# Designing a minibinder for an Alkalibacterium UPF0178 protein

The target is UPF0178 protein SAMN04488099_10371 from Alkalibacterium, or possibly one domain of it.

Target sequence: MKILVDADACPKKETIIAEAQNYQIEVLLVSSISHYSTKELPDGIERIWVDKGCDQADFKIMKLAYPNDIVVTQDYGLASMLLPKRCRVLHHEGYEYTERIIQKLVDGRHISAAMRRSNMNKSRVKSLNPFADEQQYAFDDLLRQVIDEQLDETERVEN

Starting binder: MSKESLIAEALLQLVKEKGRYSEKSKEFAKKFSKKFDNSKGFTEEQFKEFSKEFKKVFGGKDPDELADFFTEEELKEMLKLLR

Modelled complex:
Amino acid sequence: MKILVDADACPKKETIIAEAQNYQIEVLLVSSISHYSTKELPDGIERIWVDKGCDQADFKIMKLAYPNDIVVTQDYGLASMLLPKRCRVLHHEGYEYTERIIQKLVDGRHISAAMRRSNMNKSRVKSLNPFADEQQYAFDDLLRQVIDEQLDETERVEN
Amino acid sequence: MSKESLIAEALLQLVKEKGRYSEKSKEFAKKFSKKFDNSKGFTEEQFKEFSKEFKKVFGGKDPDELADFFTEEELKEMLKLLR
Repeated sequence: MKILVDADACPKKETIIAEAQNYQIEVLLVSSISHYSTKELPDGIERIWVDKGCDQADFKIMKLAYPNDIVVTQDYGLASMLLPKRCRVLHHEGYEYTERIIQKLVDGRHISAAMRRSNMNKSRVKSLNPFADEQQYAFDDLLRQVIDEQLDETERVEN
Repeated sequence: MSKESLIAEALLQLVKEKGRYSEKSKEFAKKFSKKFDNSKGFTEEQFKEFSKEFKKVFGGKDPDELADFFTEEELKEMLKLLR
């Protein structure tokens, strides 16, 4: 089991690294080469560089993700590809992507697009929040809970 | 339906959602949306054209490569999420 991070869009990298070190879990930080850095990373933390271009990181994450891996991203398009592969997908604001959340995001975008084309109440469209009915956690609490759940499942299968 | 048609439909749904953010996305979606309105999927030649244009517009994302990383059942599940 490992954690994959869309690192260019994630403000919680330090939290992810700290928790992964506590659990001795590998972390792959996927970043655009345009943000290249020679900064040294702790053991078990690797930076994966991808070519310039929009959304190159999500394709690389798709190639590297295995079932039961944890992925941190703000892109629900990537989440919609990863859930069928049985990955756990987290948003850095303390939410987990589920089928229901993705369907709400898809539905909400259809409604918002229709309202914009009609020019009706554009200011009200911004109030749609697909996570409004979801319990929000502190991200570190959510991450620890998911890691614990995934480790327990791995040990049950092996036993 | 072929895995190529399934991944192309899934990607087209995602592009339609991004179309409000860029003119390239809007133009791409307009060009290929009519081909999926028949619900019969793409021919091999149509998929080649879709893939070539998708790679050009979206920074080297390759629909052929993505199709190889999914089973048919996973792609159907993905489409169900995106509908």

Every structure and binding change here comes from a model's prediction for each variant, not from measurement.

## The charged contacts and helix 1

Would a colleague be right that the binder variant E65→K/L82→K binds more poorly than the starting sequence? Yes, by prediction. Binder E65 in helix 4 forms a salt bridge with target K63, and L82 in helix 5 rests against target S80. The variant has no reliable placement. Like charges may repel, or a greasy contact may be missed, but the two changes cannot be separated.

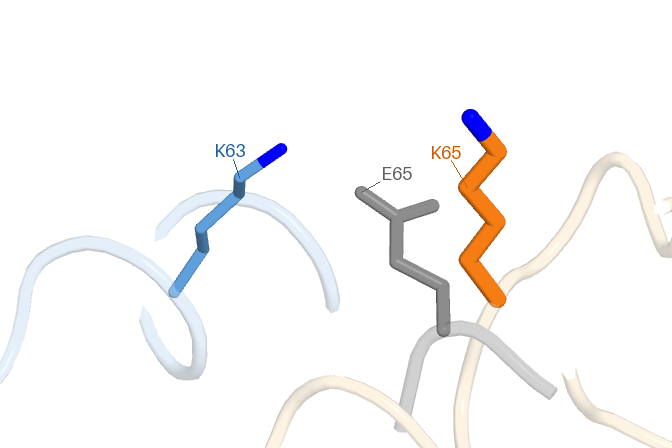
E65→K near target K63, with the old side chain gray, the new one orange and target residues blue. Only one of the repeated predictions is pictured each time, with dashes for its possible hydrogen bonds; the text counts only contacts that most of the models share.

Is K18→G/E65→F a gain, a loss or a wash? A predicted loss. The binder's loop residue K18 pairs with target D55, so this variant removes two salt bridges, and glycine may also loosen the loop. The model finds no convincing pose, and either change could be responsible.

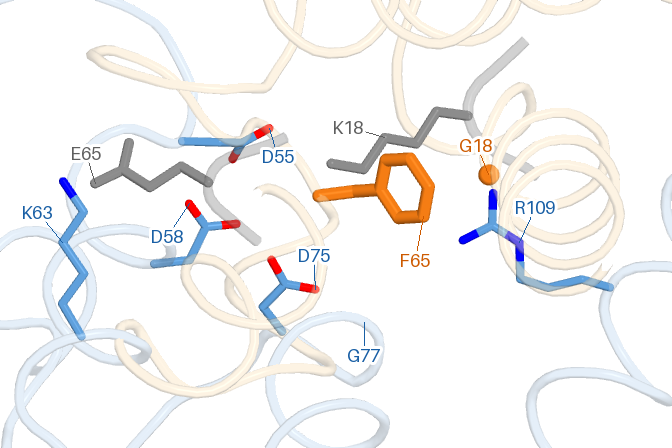
K18→G/E65→F with target D55, D58, K63 and D75.

How does binding shift, if at all, with E17→H? It is predicted to shift upward. Binder E17 in helix 1 already lies against target Y76 and R109, hydrogen bonding to both. Histidine keeps those contacts, adds a backbone hydrogen bond with Y76 and reaches target V106, while binder F58 settles onto target F59. A polar ring probably suits this partly greasy surface better than a carboxylate. This variant becomes the parent sequence.

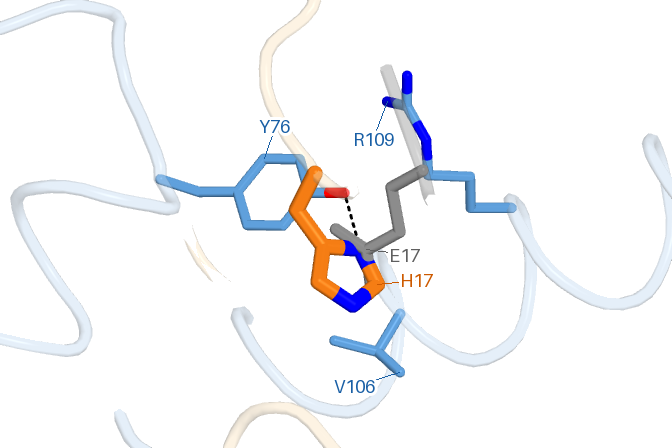
E17→H with target Y76, V106 and R109.

Does K16→H/F58→L leave the binder better or worse off than the parent sequence? Much worse, the model predicts, with no dependable pose. Binder K16 only grazes target R109, whereas the loop residue F58 covers target C54, D55 and F59 and makes a backbone hydrogen bond with Q56. The lost ring is the likelier cause, though it is not tested alone.

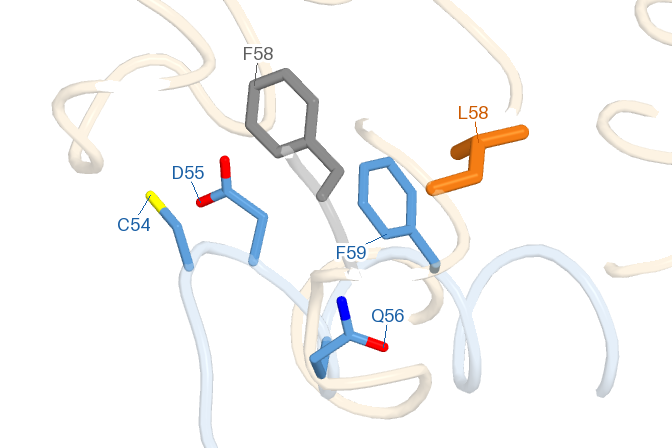
F58→L with target C54, D55, Q56 and F59.

## Helices 3 to 5 and a nearby loop

What verdict would you give E77→F? Unfavourable, as predicted binding goes down. Binder E77 in helix 5 leans on target P84. A ring might seem a good partner for proline, yet the model cannot place this variant with confidence. The position may prefer a flexible, polar side chain.

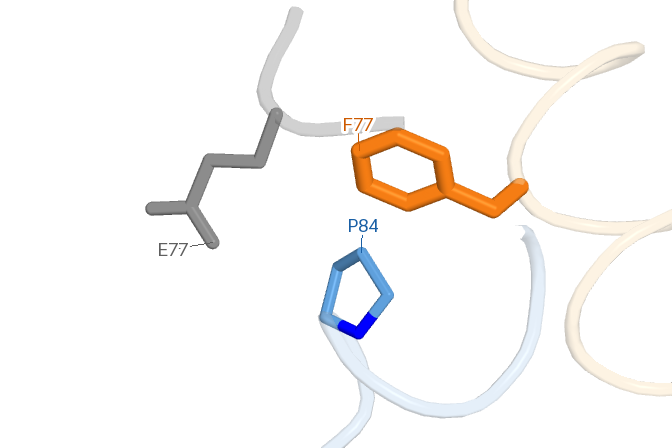
E77→F with target P84.

Is it true that G19→D/E74→W binds less well than the parent sequence? Yes, predicted binding falls steeply, and no clear pose emerges. Binder G19 only brushes target R109, while E74 in helix 5 lies against target P84 and K85. The loop may need glycine's flexibility, or tryptophan may be too bulky.

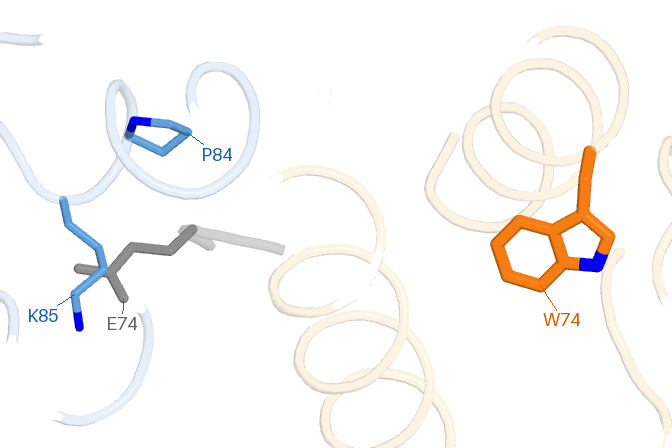
E74→W with target P84 and K85.

Is F54→L/M78→F a gain, a loss or neither? A large predicted loss. Binder F54 in helix 3 meets target F59, and M78 in helix 5 meets target M81. One change removes an aromatic partner, and the other puts a rigid ring in place of a pliable chain. Either could explain why the pose becomes uncertain.

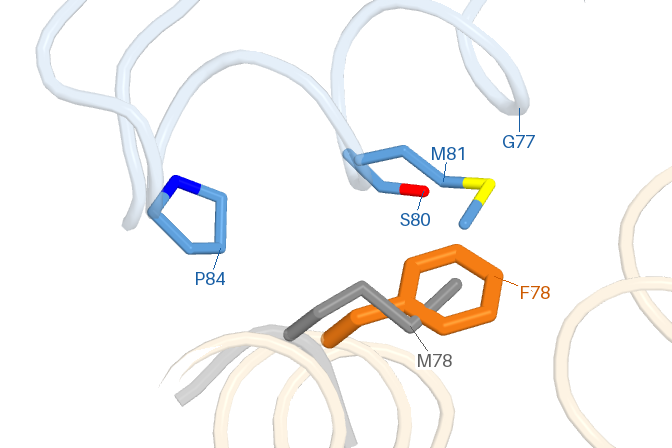
M78→F with target G77, S80, M81 and P84.

Which way, if any, does L66→S move binding? Sharply downward, in the prediction. Binder L66 in helix 4 is another hydrophobic partner of target F59, and with serine there the model finds no trustworthy arrangement. A small polar side chain probably leaves that ring poorly covered.

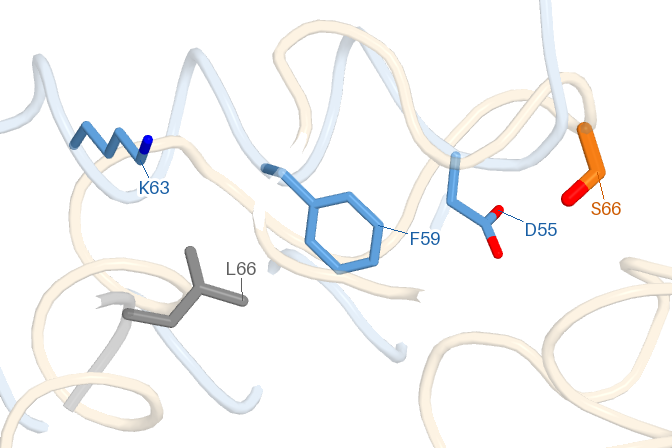
L66→S with target D55, F59 and K63.

## Helix 1 and the facing target helices

With L14→F, does the binder hold the target more or less tightly than the parent sequence does? More tightly, by prediction. In the parent sequence, binder L14 in helix 1 touches only target G77. Phenylalanine keeps that contact and extends to target D58, F59, M62, L78 and M81, apparently filling a largely hydrophobic hollow between two target helices. The change is carried forward.

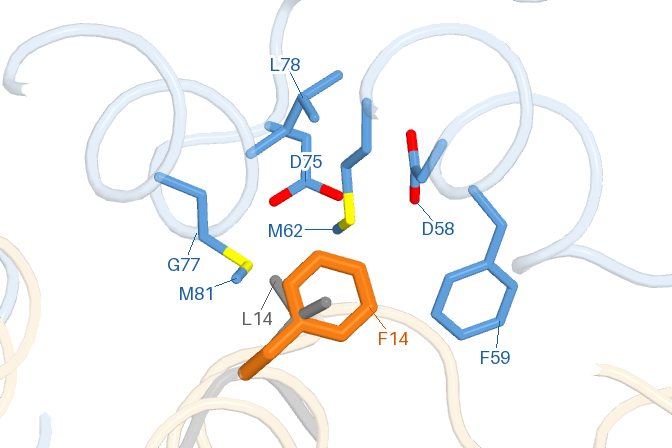
L14→F among target D58, F59, M62, G77, L78 and M81.

How would you judge K18→S/M78→T? Very favourably, since predicted binding rises greatly. Binder K18, by now salt-bridged to target D58 and D75, gives way to a serine that hydrogen bonds with D75. Binder T78 keeps methionine's contacts with target S80 and M81 and adds a hydrogen bond to the S80 backbone. Binder E74 also gains a salt bridge with target K85.

Short hydroxyl side chains may allow a closer fit, though neither change can claim the credit alone. Both join the parent sequence.

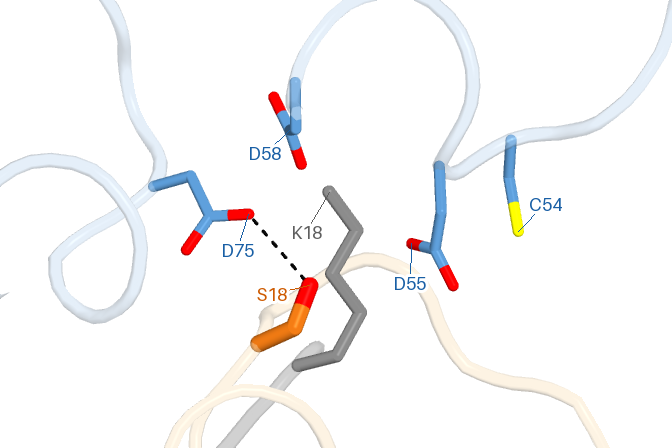
K18→S with target C54, D55, D58 and D75.

## The loops and flanking helices

Would you agree that K61→V binds more weakly than the parent sequence? The prediction agrees, by a wide margin. The binder's loop residue K61 lies along target F59 and hydrogen bonds with Q56. Valine leaves no credible pose, perhaps because it is too short or its branching strains the loop.

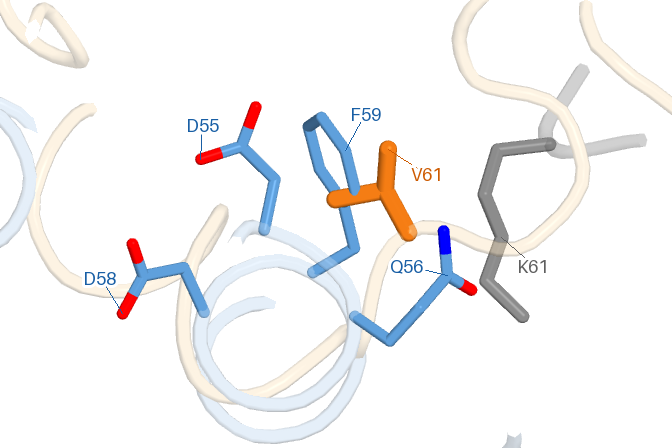
K61→V with target D55, Q56, D58 and F59.

Does Y21→F/E23→K come out as a gain, a loss or a wash? A predicted wash. Binder Y21 scarcely reaches target C54, while phenylalanine sits against C54 and D55. Position 23 in helix 2 makes no lasting contact either way, and binder K26 comes near the like-charged target R109. These effects may be minor or may cancel, and the parent sequence stays.

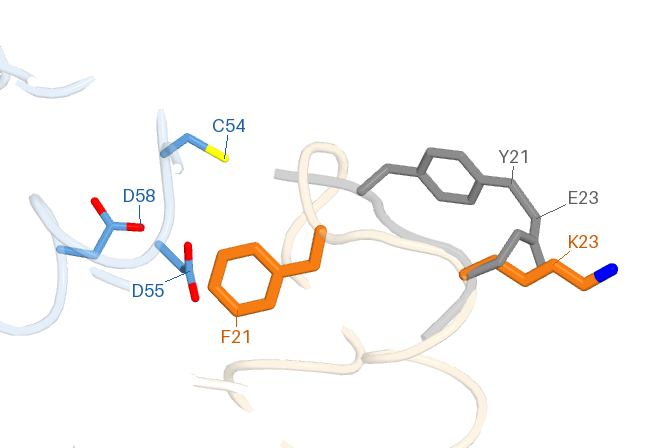
Y21→F/E23→K with target C54, D55 and D58.

How does binding respond to E77→Q? It is expected to stay about level. Glutamine rests on target P84 as glutamate does, though the salt bridge between binder E74 and target K85 disappears. Given the phenylalanine result, shape and polarity seem to matter more here than charge. The change is not kept.

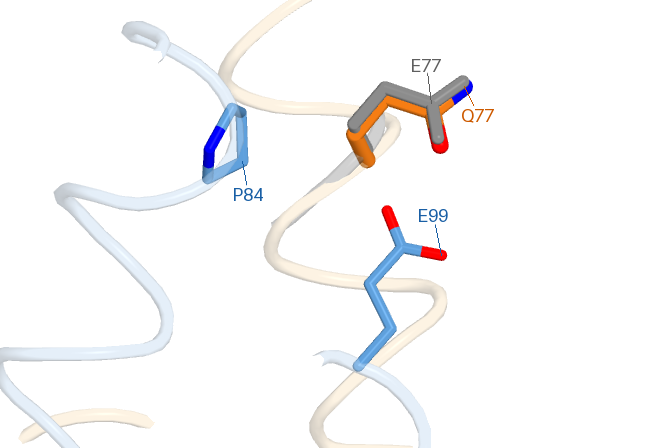
E77→Q with target P84 and E99.

Is the binder better or worse with L66→Y/F70→Y? Worse, according to the model. Binder Y66 adds target M62 to leucine's contacts with F59 and K63. In the following loop, Y70 still touches target M62, M81 and K85 and gains a hydrogen bond to the M62 backbone.

Elsewhere, however, binder F58 loses its bond to target Q56, E74 its bridge to K85, and L81 its contact with P84. The larger side chains may nudge the binder out of position.

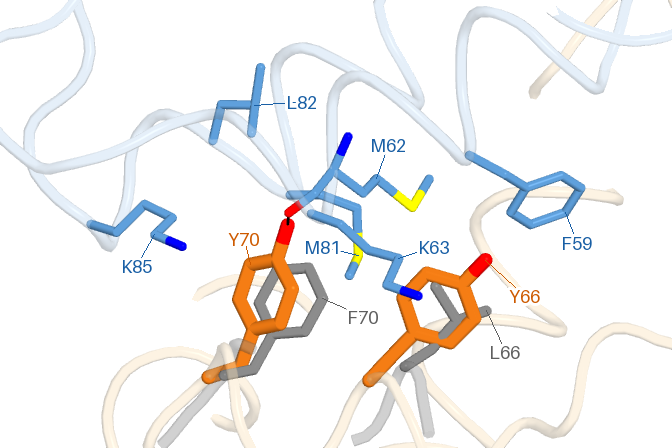
L66→Y/F70→Y with target F59, M62, K63, M81 and K85.

What is your verdict on K61→E? Neutral, with predicted binding flat. Glutamate still lies on target F59 and trades the Q56 hydrogen bond for a salt bridge with target K63. Binder E65 and E74 lose their bridges, while L81 reaches target I102. Considered alongside valine, this suggests that position 61 needs a long polar side chain of either charge. The parent sequence keeps lysine.

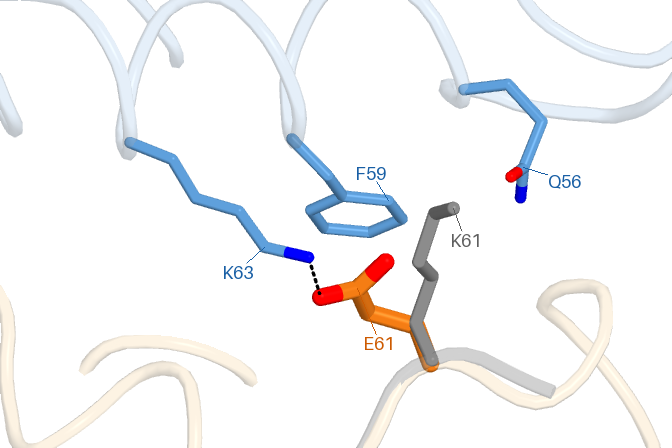
K61→E with target Q56, F59 and K63.

Is it fair to say that E72→D weakens binding? No, predicted binding is comparable. Neither acid at this helix 5 position holds a steady contact with the target. The hydrogen bond from binder K61 to target Q56 drops out, again at no apparent cost. The parent sequence is unchanged.

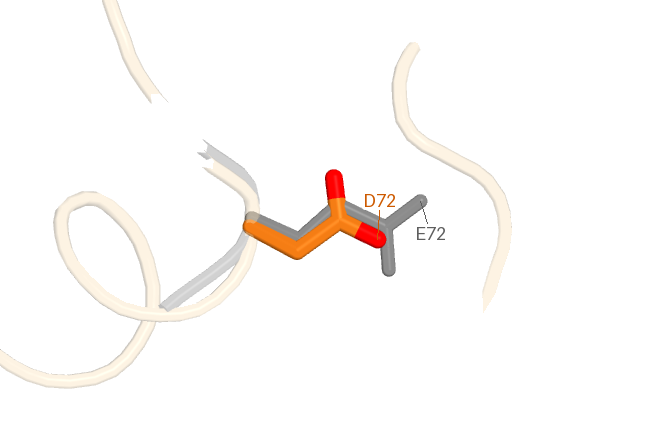
E72→D, with no target residue close enough to draw.

Does F54→P/E77→W amount to a gain, a loss or a wash? A heavy predicted loss. Binder W77 keeps the contact with target P84 and adds packing and a hydrogen bond with target E99, while L66 reaches target M62. But proline, which tends to break helices, abandons target F59. Binder F14 also leaves F59, and F58 and K61 lose their bonds to target Q56. Disruption around F59 is a plausible cause, though tryptophan may contribute, since phenylalanine at 77 also fares poorly.

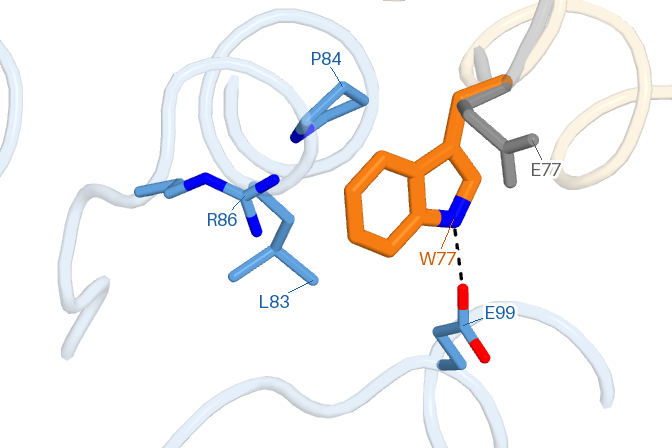
E77→W with target L83, P84, R86 and E99.

## The interface as a whole

The best design carries L14→F/E17→H/K18→S/M78→T. It is predicted to bind far better than the starting sequence, and its interface is modelled with confidence.

Final binder: MSKESLIAEALLQFVKHSGRYSEKSKEFAKKFSKKFDNSKGFTEEQFKEFSKEFKKVFGGKDPDELADFFTEEELKETLKLLR

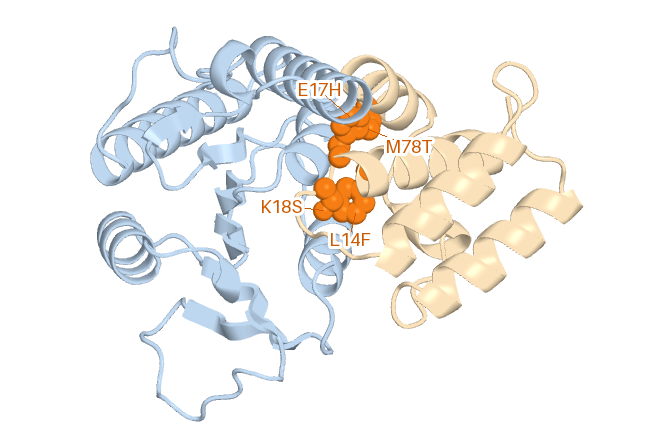
The final complex, with the target pale blue, the binder pale orange and the changed side chains as orange spheres.

The predictions favor a hydrophobic centre over target F59, M62 and M81. On the binder, that means phenylalanine at 14 and leucine at 66, supported by F54, F58 and F70, although those three are only ever changed alongside other residues.

Around this centre they favor compact hydrogen-bonding side chains: histidine at binder position 17 for target Y76 and, as a pair, serine at 18 for target D75 and threonine at 78 for target S80. Binder positions 61 and 77 suit long polar residues, and individual salt bridges at the rim appear dispensable.

The predictions argue against small residues at binder positions 61 and 66, bulky rings along helix 5 at 74, 77 or 78, and added contacts that come at the expense of the packing around target F59.